# Substitutions in a minibinder against a Pseudomonas DUF2591 protein

The target was a DUF2591 domain-containing protein from Pseudomonas.

Target sequence: MTDLIEVKTADLVGEQLNWSLAIAVSLNPFVSPAQYGVPARVFIQQEGMFPVRYKPAVDWLVCGPLIEKHNISLHCPQSVGDVWAAWITGGGSDIAQAGDSALQAACRTIVAVKVGLLVQVPKELQP

Starting binder: QLPLSEQRELIRETLRRDPELRRAVEEAVKNSQFSPDSPAGVAFIIAALERIARENGSEAARELLRQLAQ

Folding the sequences together gives this model.
């Protein structure tokens, strides 16, 4: 059993965000522990396949289909210090999310709508 | 398209003069983490106005959107 901590969806970064998105879309993720100079990382495994890295927060190939499926609207920064924003057309204002990147904002929004504004993440994924 | 400061002022003045539209916009953004003064907040208000104009048939929202697009 993995020890979990509670994190606000709006604060999810890096592997915490990758994990939370995997949970949100029902992929049954697992954590490869930190060792040999490699930090803890999120993986998924489909039946009969080797485990693969799951990093939708930085991988457009993985996240792009999710953006389309969940009807994510994106707004880019308009000036220095501005943020990316993401929301779902017609969705509640509470699930709209900010991010340092388009993918971070989009992933947080999908987690917000599918899981909520507070999420449980493995302690070993703390930055 | 209007600069951000002019967009904010136009939205503020229009909503001050139209309590029904103001109430609709406030409901649409009530739980938003975005400051209404921020670029993202203004963009989210505009997205809400587009939905209000389309789905509720609001002529007031449509007119504000037209002014913002100048």
């Amino acid at each position: 059993m993995t020890d979990l901590i509670e994190v606000k969806t709006a604060d999810l970064v890096g592997e915490q965000l990758n994990w939370s998105l995997a949970i949100a879309v029902s992929l049954n993720p697992f954590v490869s522990p930190a060792q040999y100079g490699v930090p803890a990382r999120v993986f998924i495994q489909q039946e009969g396949m080797f485990p693969v890295r799951y990093k939708p927060a930085v991988d457009w190939l993985v996240c792009g289909p999710l953006i389309e499926k969940h009807n994510i609207s994106l707004h880019c920064p308009q000036s220095v210090g501005d943020v990316w924003a993401a929301w779902i057309t017609g969705g509640g204002s509470d699930i709209a999310q900010a991010g340092d990147s388009a993918l971070q904002a989009a992933c947080r929004t999908i987690v917000a709508v599918k899981v909520g504004l507070l999420v449980q993440v493995p302690k070993e994924l703390q930055p | 398209q209007l600069p951000l400061s002019e967009q904010r002022e136009l939205i503020r003045e229009t909503l001050r003069r139209d309590p029904e539209l103001r109430r609709a916009v406030e409901e649409a953004v009530k739980n938003s983490q975005f400051s209404p003064d921020s670029p993202a907040g203004v963009a989210f208000i505009i997205a809400a106005l587009e939905r209000i104009a389309r789905e509720n048939g609001s002529e007031a929202a449509r007119e504000l959107l037209r002014q913002l697009a100048q």

All structures and binding outcomes below were computed, and none was measured.

## 1. Asn31His/Gln33Asn/Ala40Ile

In the binder's loop, Asn31 contacted target Ser93 and Asp94, and Gln33 hydrogen-bonded to the backbone of target Ala96. Binder Ala40, in helix 3, grazed target His75, Asp82, Val83 and Ala85. With Asn31His/Gln33Asn/Ala40Ile, predicted binding fell relative to the starting design, which remained the current lead. No reliable pose emerged, and the substitutions' effects could not be separated.

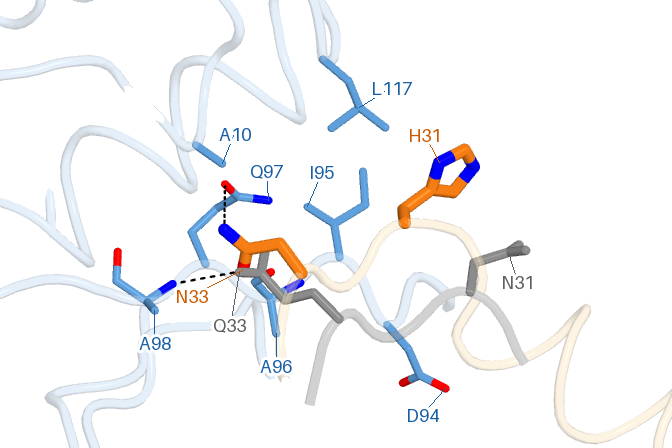
Gln33Asn and Asn31His near target Asp94, Ala96 and Ala98, with old side chains gray, new ones orange and target residues blue. Throughout, dashed lines are the polar contacts of just the one model drawn; some don't hold up in repeat predictions, and the text doesn't count them.

## 2. Pro39Ala/Phe44Val

In binder helix 3, Pro39 rested on target Gln78 and Asp82, and Phe44 on target Trp87, Ser93 and Ala96. Pro39Ala/Phe44Val was evaluated and predicted to hurt binding. The candidate could not be placed confidently. Losing proline's rigidity, the aromatic surface or both may have been responsible.

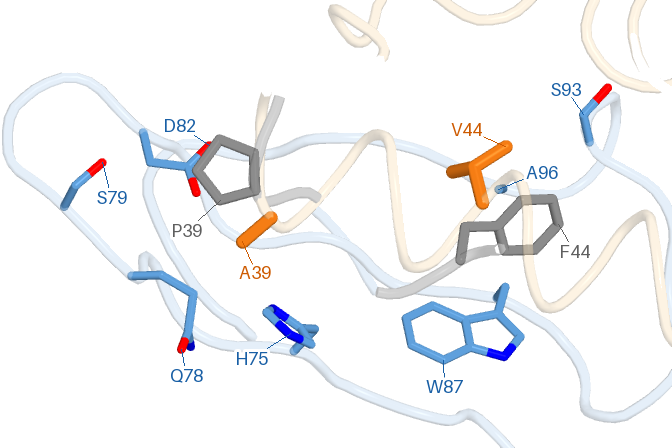
Pro39Ala/Phe44Val with target Gln78, Asp82, Trp87 and Ala96.

## 3. Val29Leu

Val29, in binder helix 2, only brushed target Ser93. The Val29Leu variant showed essentially unchanged predicted binding and was not kept. Leucine made no stable target contact, and the binder shifted, exchanging contacts along target Ser93 to Gln97. Gains and losses probably offset each other.

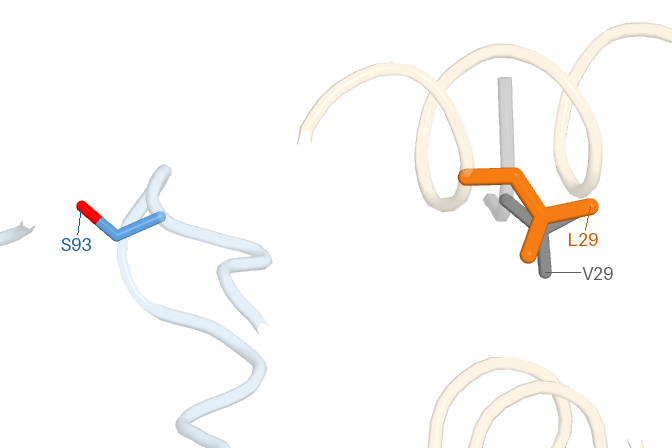
Val29Leu with target Ser93.

## 4. Ala43Met

Ala43, in binder helix 3, lay against target His75. Ala43Met appeared to leave modelled affinity lower. No dependable pose was available to explain this, although a long nonpolar side chain may be a poor partner for that polar ring.

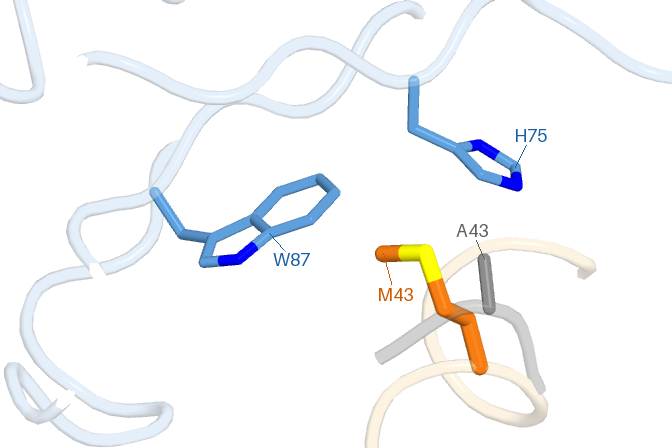
Ala43Met with target His75 and Trp87.

## 5. Leu10Ala/Gln33Asn

Leu10, in binder helix 1, had no lasting target contact, while binder Gln33 bonded to the backbone of target Ala96. Leu10Ala/Gln33Asn was predicted to bind better than the current lead and replaced it.

Binder Asn33 hydrogen-bonded to the backbone of target Ala98 and packed against target Ala10, Gln97 and Ala98. The pose shifted, giving up contacts with target Ser93 and bringing binder Ala28, Ala43 and Phe44 onto target Asp94, Trp87 and Thr89, respectively. The shorter amide may have suited this arrangement, and binder position 10 still made no stable contact. However, neither substitution was tested alone, and candidate 1 had also carried Gln33Asn.

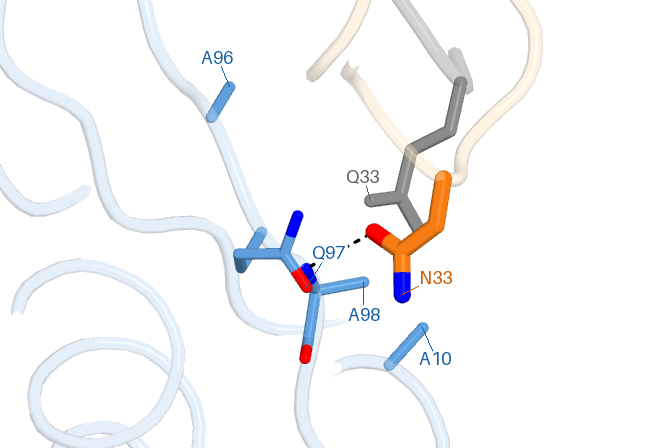
Gln33Asn with target Ala10, Ala96, Gln97 and Ala98.

## 6. Asn31Gln/Phe44Leu/Ala47Val

Binder Asn31 now touched target Ile95 and Leu117. Binder Phe44 and Ala47 shared target Trp87, with Phe44 also covering target Thr89 and Asp94 to Ala96. Asn31Gln/Phe44Leu/Ala47Val was notable for greatly impairing predicted binding. No reliable pose was found. As in candidate 2, the loss of the aromatic ring was a plausible cause but was not isolated.

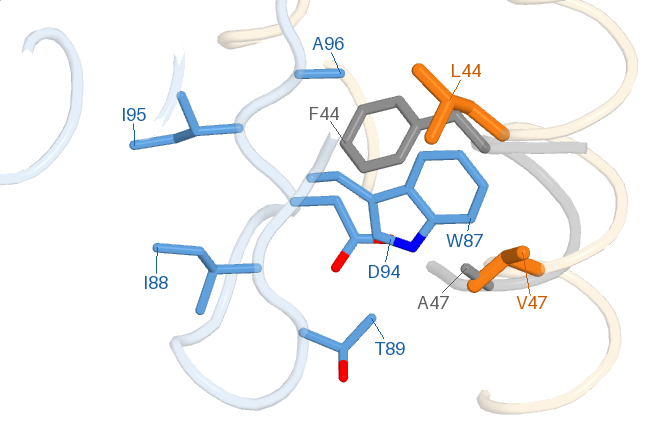
Phe44Leu and Ala47Val with target Trp87, Thr89 and Ala96.

## 7. Ala28Arg

Ala28, in binder helix 2, sat against target Asp94. With Ala28Arg, predicted binding dropped far below that of the current lead. The complex could not be modelled confidently. Although arginine can pair with aspartate, there may have been too little room for it.

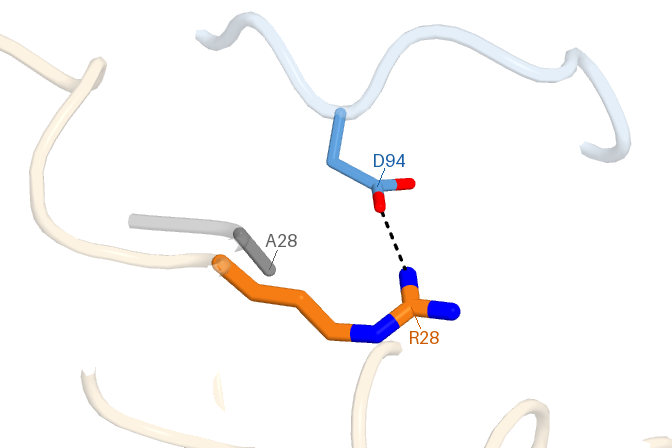
Ala28Arg with target Asp94.

## 8. Ala48Val

Ala48, in binder helix 3, scarcely reached target Thr89. On evaluation, Ala48Val helped predicted binding greatly, and the candidate became the current lead. Valine packed against target Asp94, while binder Phe44 lost contact with target Thr89. The compact, branched side chain probably filled space that alanine had left empty.

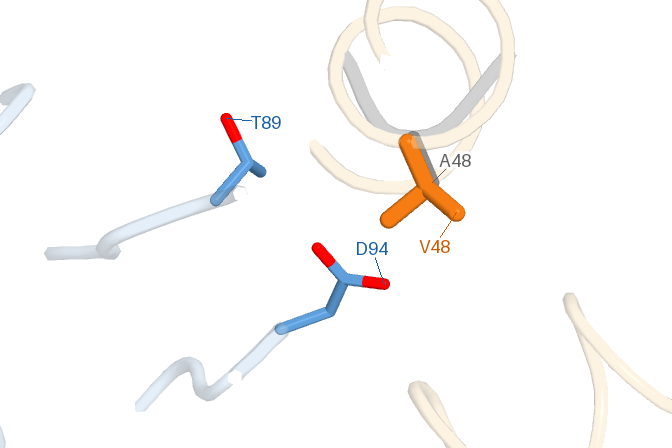
Ala48Val with target Thr89 and Asp94.

## 9. Asn33Tyr/Glu55His

Binder Asn33 touched target Ala10 and bonded to the backbone of target Ala98, while Glu55, in binder helix 3, grazed target Gly90. The Asn33Tyr/Glu55His variant showed far poorer predicted binding. Its pose was uncertain. Bulky tyrosine may have failed to reproduce the amide's hydrogen bond, but a contribution from Glu55His could not be excluded.

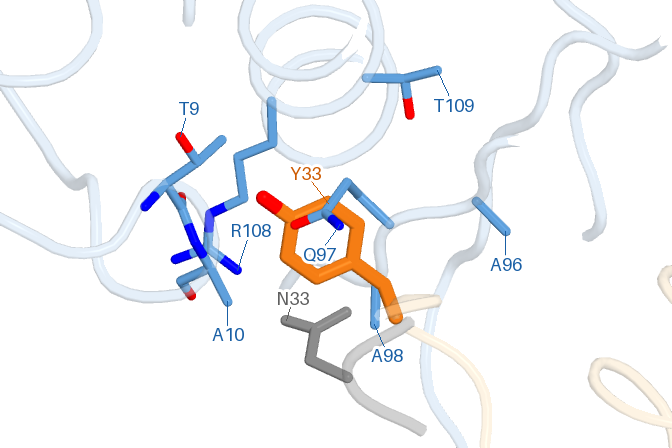
Asn33Tyr laid onto the earlier design's pose, with target Ala10, Ala98 and Arg108.

## 10. Ala24Glu/Ser32Ala/Ala43His

On the binder, Ala24 in helix 2 had no stable target contact, loop residue Ser32 touched target Ala96, and Ala43 met target His75 and Trp87. Ala24Glu/Ser32Ala/Ala43His appeared to leave modelled affinity higher, and all three substitutions were carried forward.

Binder His43 hydrogen-bonded to target His75 and packed against it, Gln78 and Trp87. The backbone of binder Ala40 gained hydrogen bonds to target His75 and Asp82, and binder Phe34 reached target Val83, although binder Arg51 lost packing on target Asp94. Binder Glu24 and Ala32 made little or no contact. A ring able both to pack and to hydrogen-bond plausibly suited this partly polar patch, though its effect was not isolated.

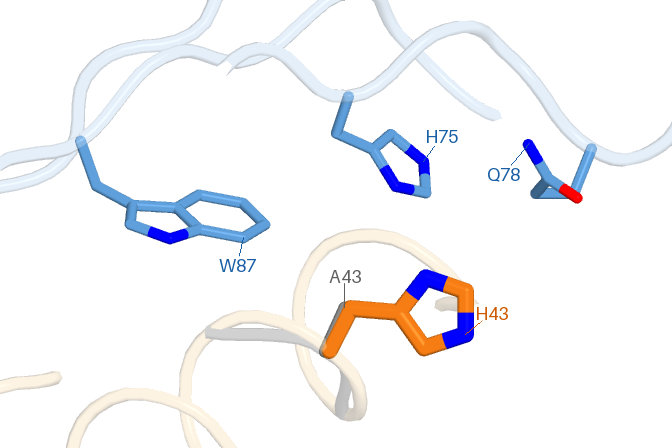
Ala43His with target His75, Gln78 and Trp87.

## 11. Asn33Leu

Binder Asn33 lay against target Ala10, Gln97 and Ala98, bonding to the backbone of the last. Against the current lead, Asn33Leu was predicted to bind far worse. Leucine retained only target Ala10, and neighbouring binder Phe34 lost target Val83, Gln97 and Ala98. Because leucine is similar in size but nonpolar, the amide's hydrogen bond probably anchored the loop.

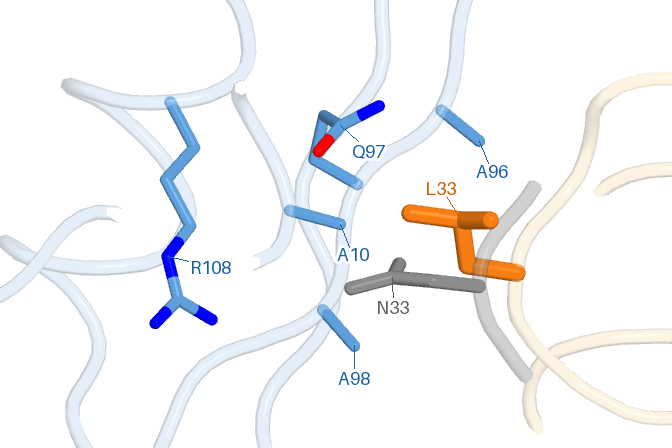
Asn33Leu with target Ala10, Gln97 and Ala98.

## 12. Ala32Phe

Binder Ala32 made marginal contact with target Ala96. Ala32Phe was of interest because it impaired predicted binding. The ring still only skimmed that residue. Binder Ala28 and Phe34 lost target Asp94 and Ala85, respectively, although binder Phe44 and Arg51 gained packing. The added bulk may have disturbed the loop's fit.

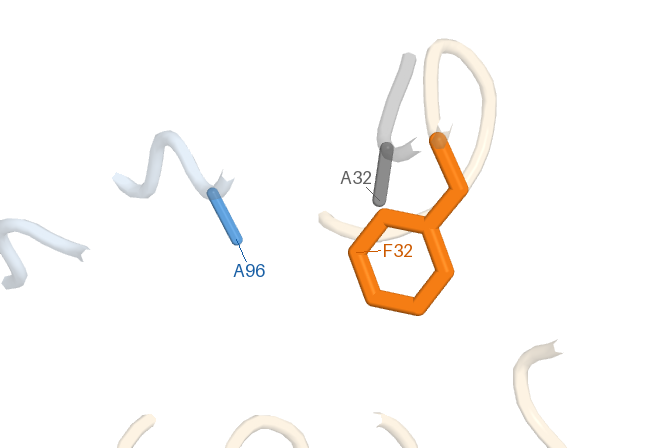
Ala32Phe with target Ala96.

## 13. Ala47Trp

Ala47, in binder helix 3, rested on target Trp87. With Ala47Trp, computed binding went sharply down. Tryptophan kept that contact, but binder Ala40 lost its hydrogen bond to target His75, and binder His43 and Arg51 lost target Gln78 and Thr89, respectively. The large ring probably kept the helix from seating closely.

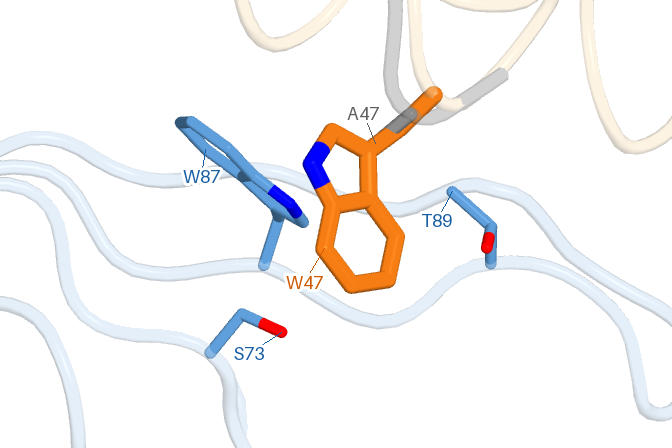
Ala47Trp with target Ser73, Trp87 and Thr89.

## 14. Ala32Gly/His43Phe/Glu55Ser

Binder His43 hydrogen-bonded to target His75, while binder Ala32 grazed target Ala96 and binder Glu55 grazed target Gly90 and Gly91. Ala32Gly/His43Phe/Glu55Ser was assessed and predicted to hurt binding severely. No trustworthy pose resulted. Phenylalanine cannot make histidine's hydrogen bond, and glycine may have loosened the loop, but the cause remained unresolved.

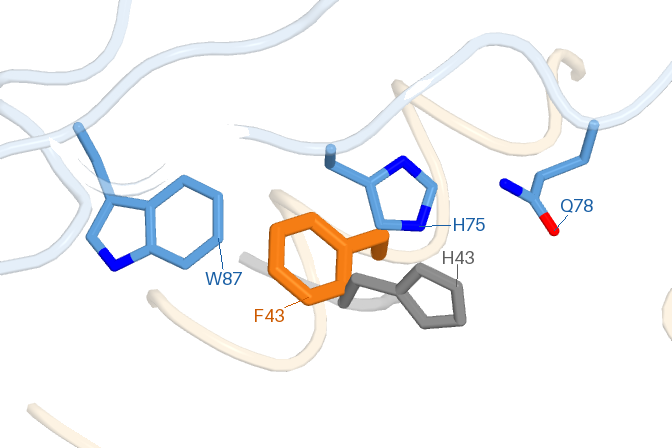
His43Phe with target His75, Gln78 and Trp87.

## 15. Phe44His

Binder Phe44 covered target Trp87, Asp94, Ile95 and Ala96. The Phe44His variant showed much poorer predicted binding. Histidine kept only target Trp87 and Ala96, binder Ala40 lost its backbone hydrogen bonds, and binder His43 lost target Gln78. This largely nonpolar patch seemed to need the larger, more hydrophobic ring.

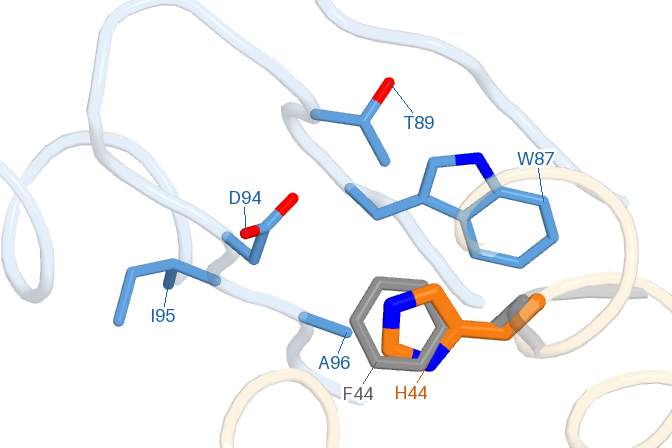
Phe44His with target Trp87, Asp94, Ile95 and Ala96.

## 16. Ala28Thr/Arg51Lys

Binder Ala28 touched target Asp94. Arg51, in binder helix 3, formed a salt bridge with the same residue and lay on target Thr89 and Gly90. Ala28Thr/Arg51Lys appeared to leave modelled affinity far lower. Both new residues contacted target Asp94 and the salt bridge persisted, but binder Ala40 lost its hydrogen bonds to target His75 and Asp82. Either change of shape could have unsettled helix 3.

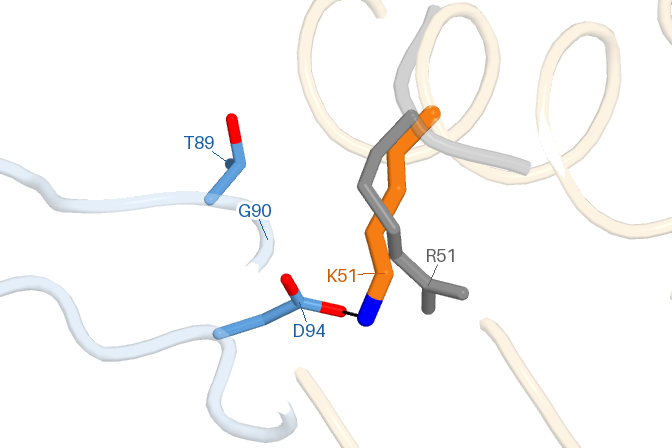
Arg51Lys with target Thr89, Gly90 and Asp94.

## 17. Val48Arg

Binder Val48 packed against target Asp94. Compared with the current lead, Val48Arg was expected to bind far worse. Arginine added a salt bridge to that aspartate, yet binder Ala40 lost its hold on target His75 and binder Phe34 lost target Val83. A compact fit apparently mattered more here than charge pairing.

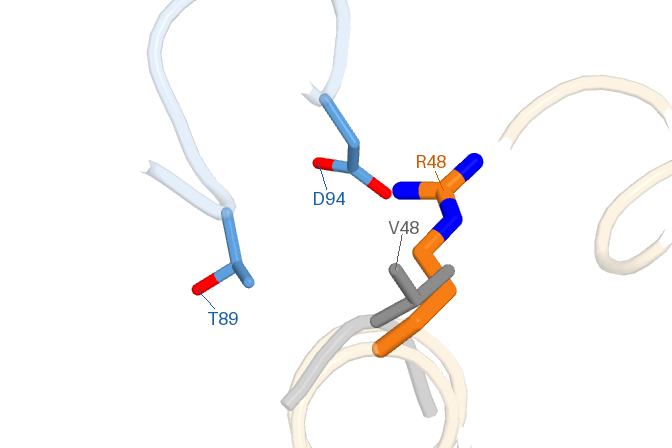
Val48Arg with target Thr89 and Asp94.

## Final design and target preferences

Candidate 10 was the best overall, with far better predicted binding than the start and a confidently modelled interface. It carried Leu10Ala/Ala24Glu/Ser32Ala/Gln33Asn/Ala43His/Ala48Val.

Final binder: QLPLSEQREAIRETLRRDPELRREVEEAVKNANFSPDSPAGVHFIIAVLERIARENGSEAARELLRQLAQ

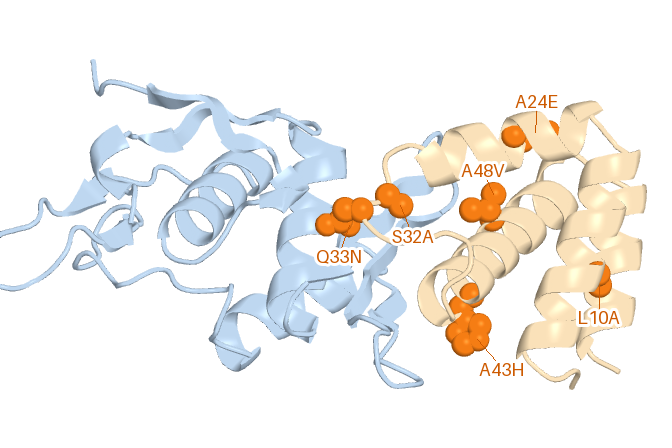
The final complex, with the target pale blue, the binder pale orange and side chains that differ from the start as orange spheres.

The predictions favored an interface carried by the binder's loop and helix 3. In the loop, they favored a short amide at position 33, bonded to the backbone of target Ala98, beside binder Phe34, which was never varied. In helix 3, they favored a hydrophobic aromatic ring at 44 over target Trp87 and Ala96, a small residue at 47 and compact valine at 48. Support for binder His43 beside target His75, binder Arg51 paired with target Asp94, and binder Pro39 came only from combined substitutions.

The predictions disfavored bulky replacements at binder positions 28, 32 and 47, leucine at 33, methionine at 43 and a polar ring at 44. Arginine at 28 or 48 fared poorly despite the nearby target Asp94. Several weak candidates kept local contacts while losing backbone hydrogen bonds at binder Ala40, suggesting that the predictions favored side chains that let the whole helix stay seated.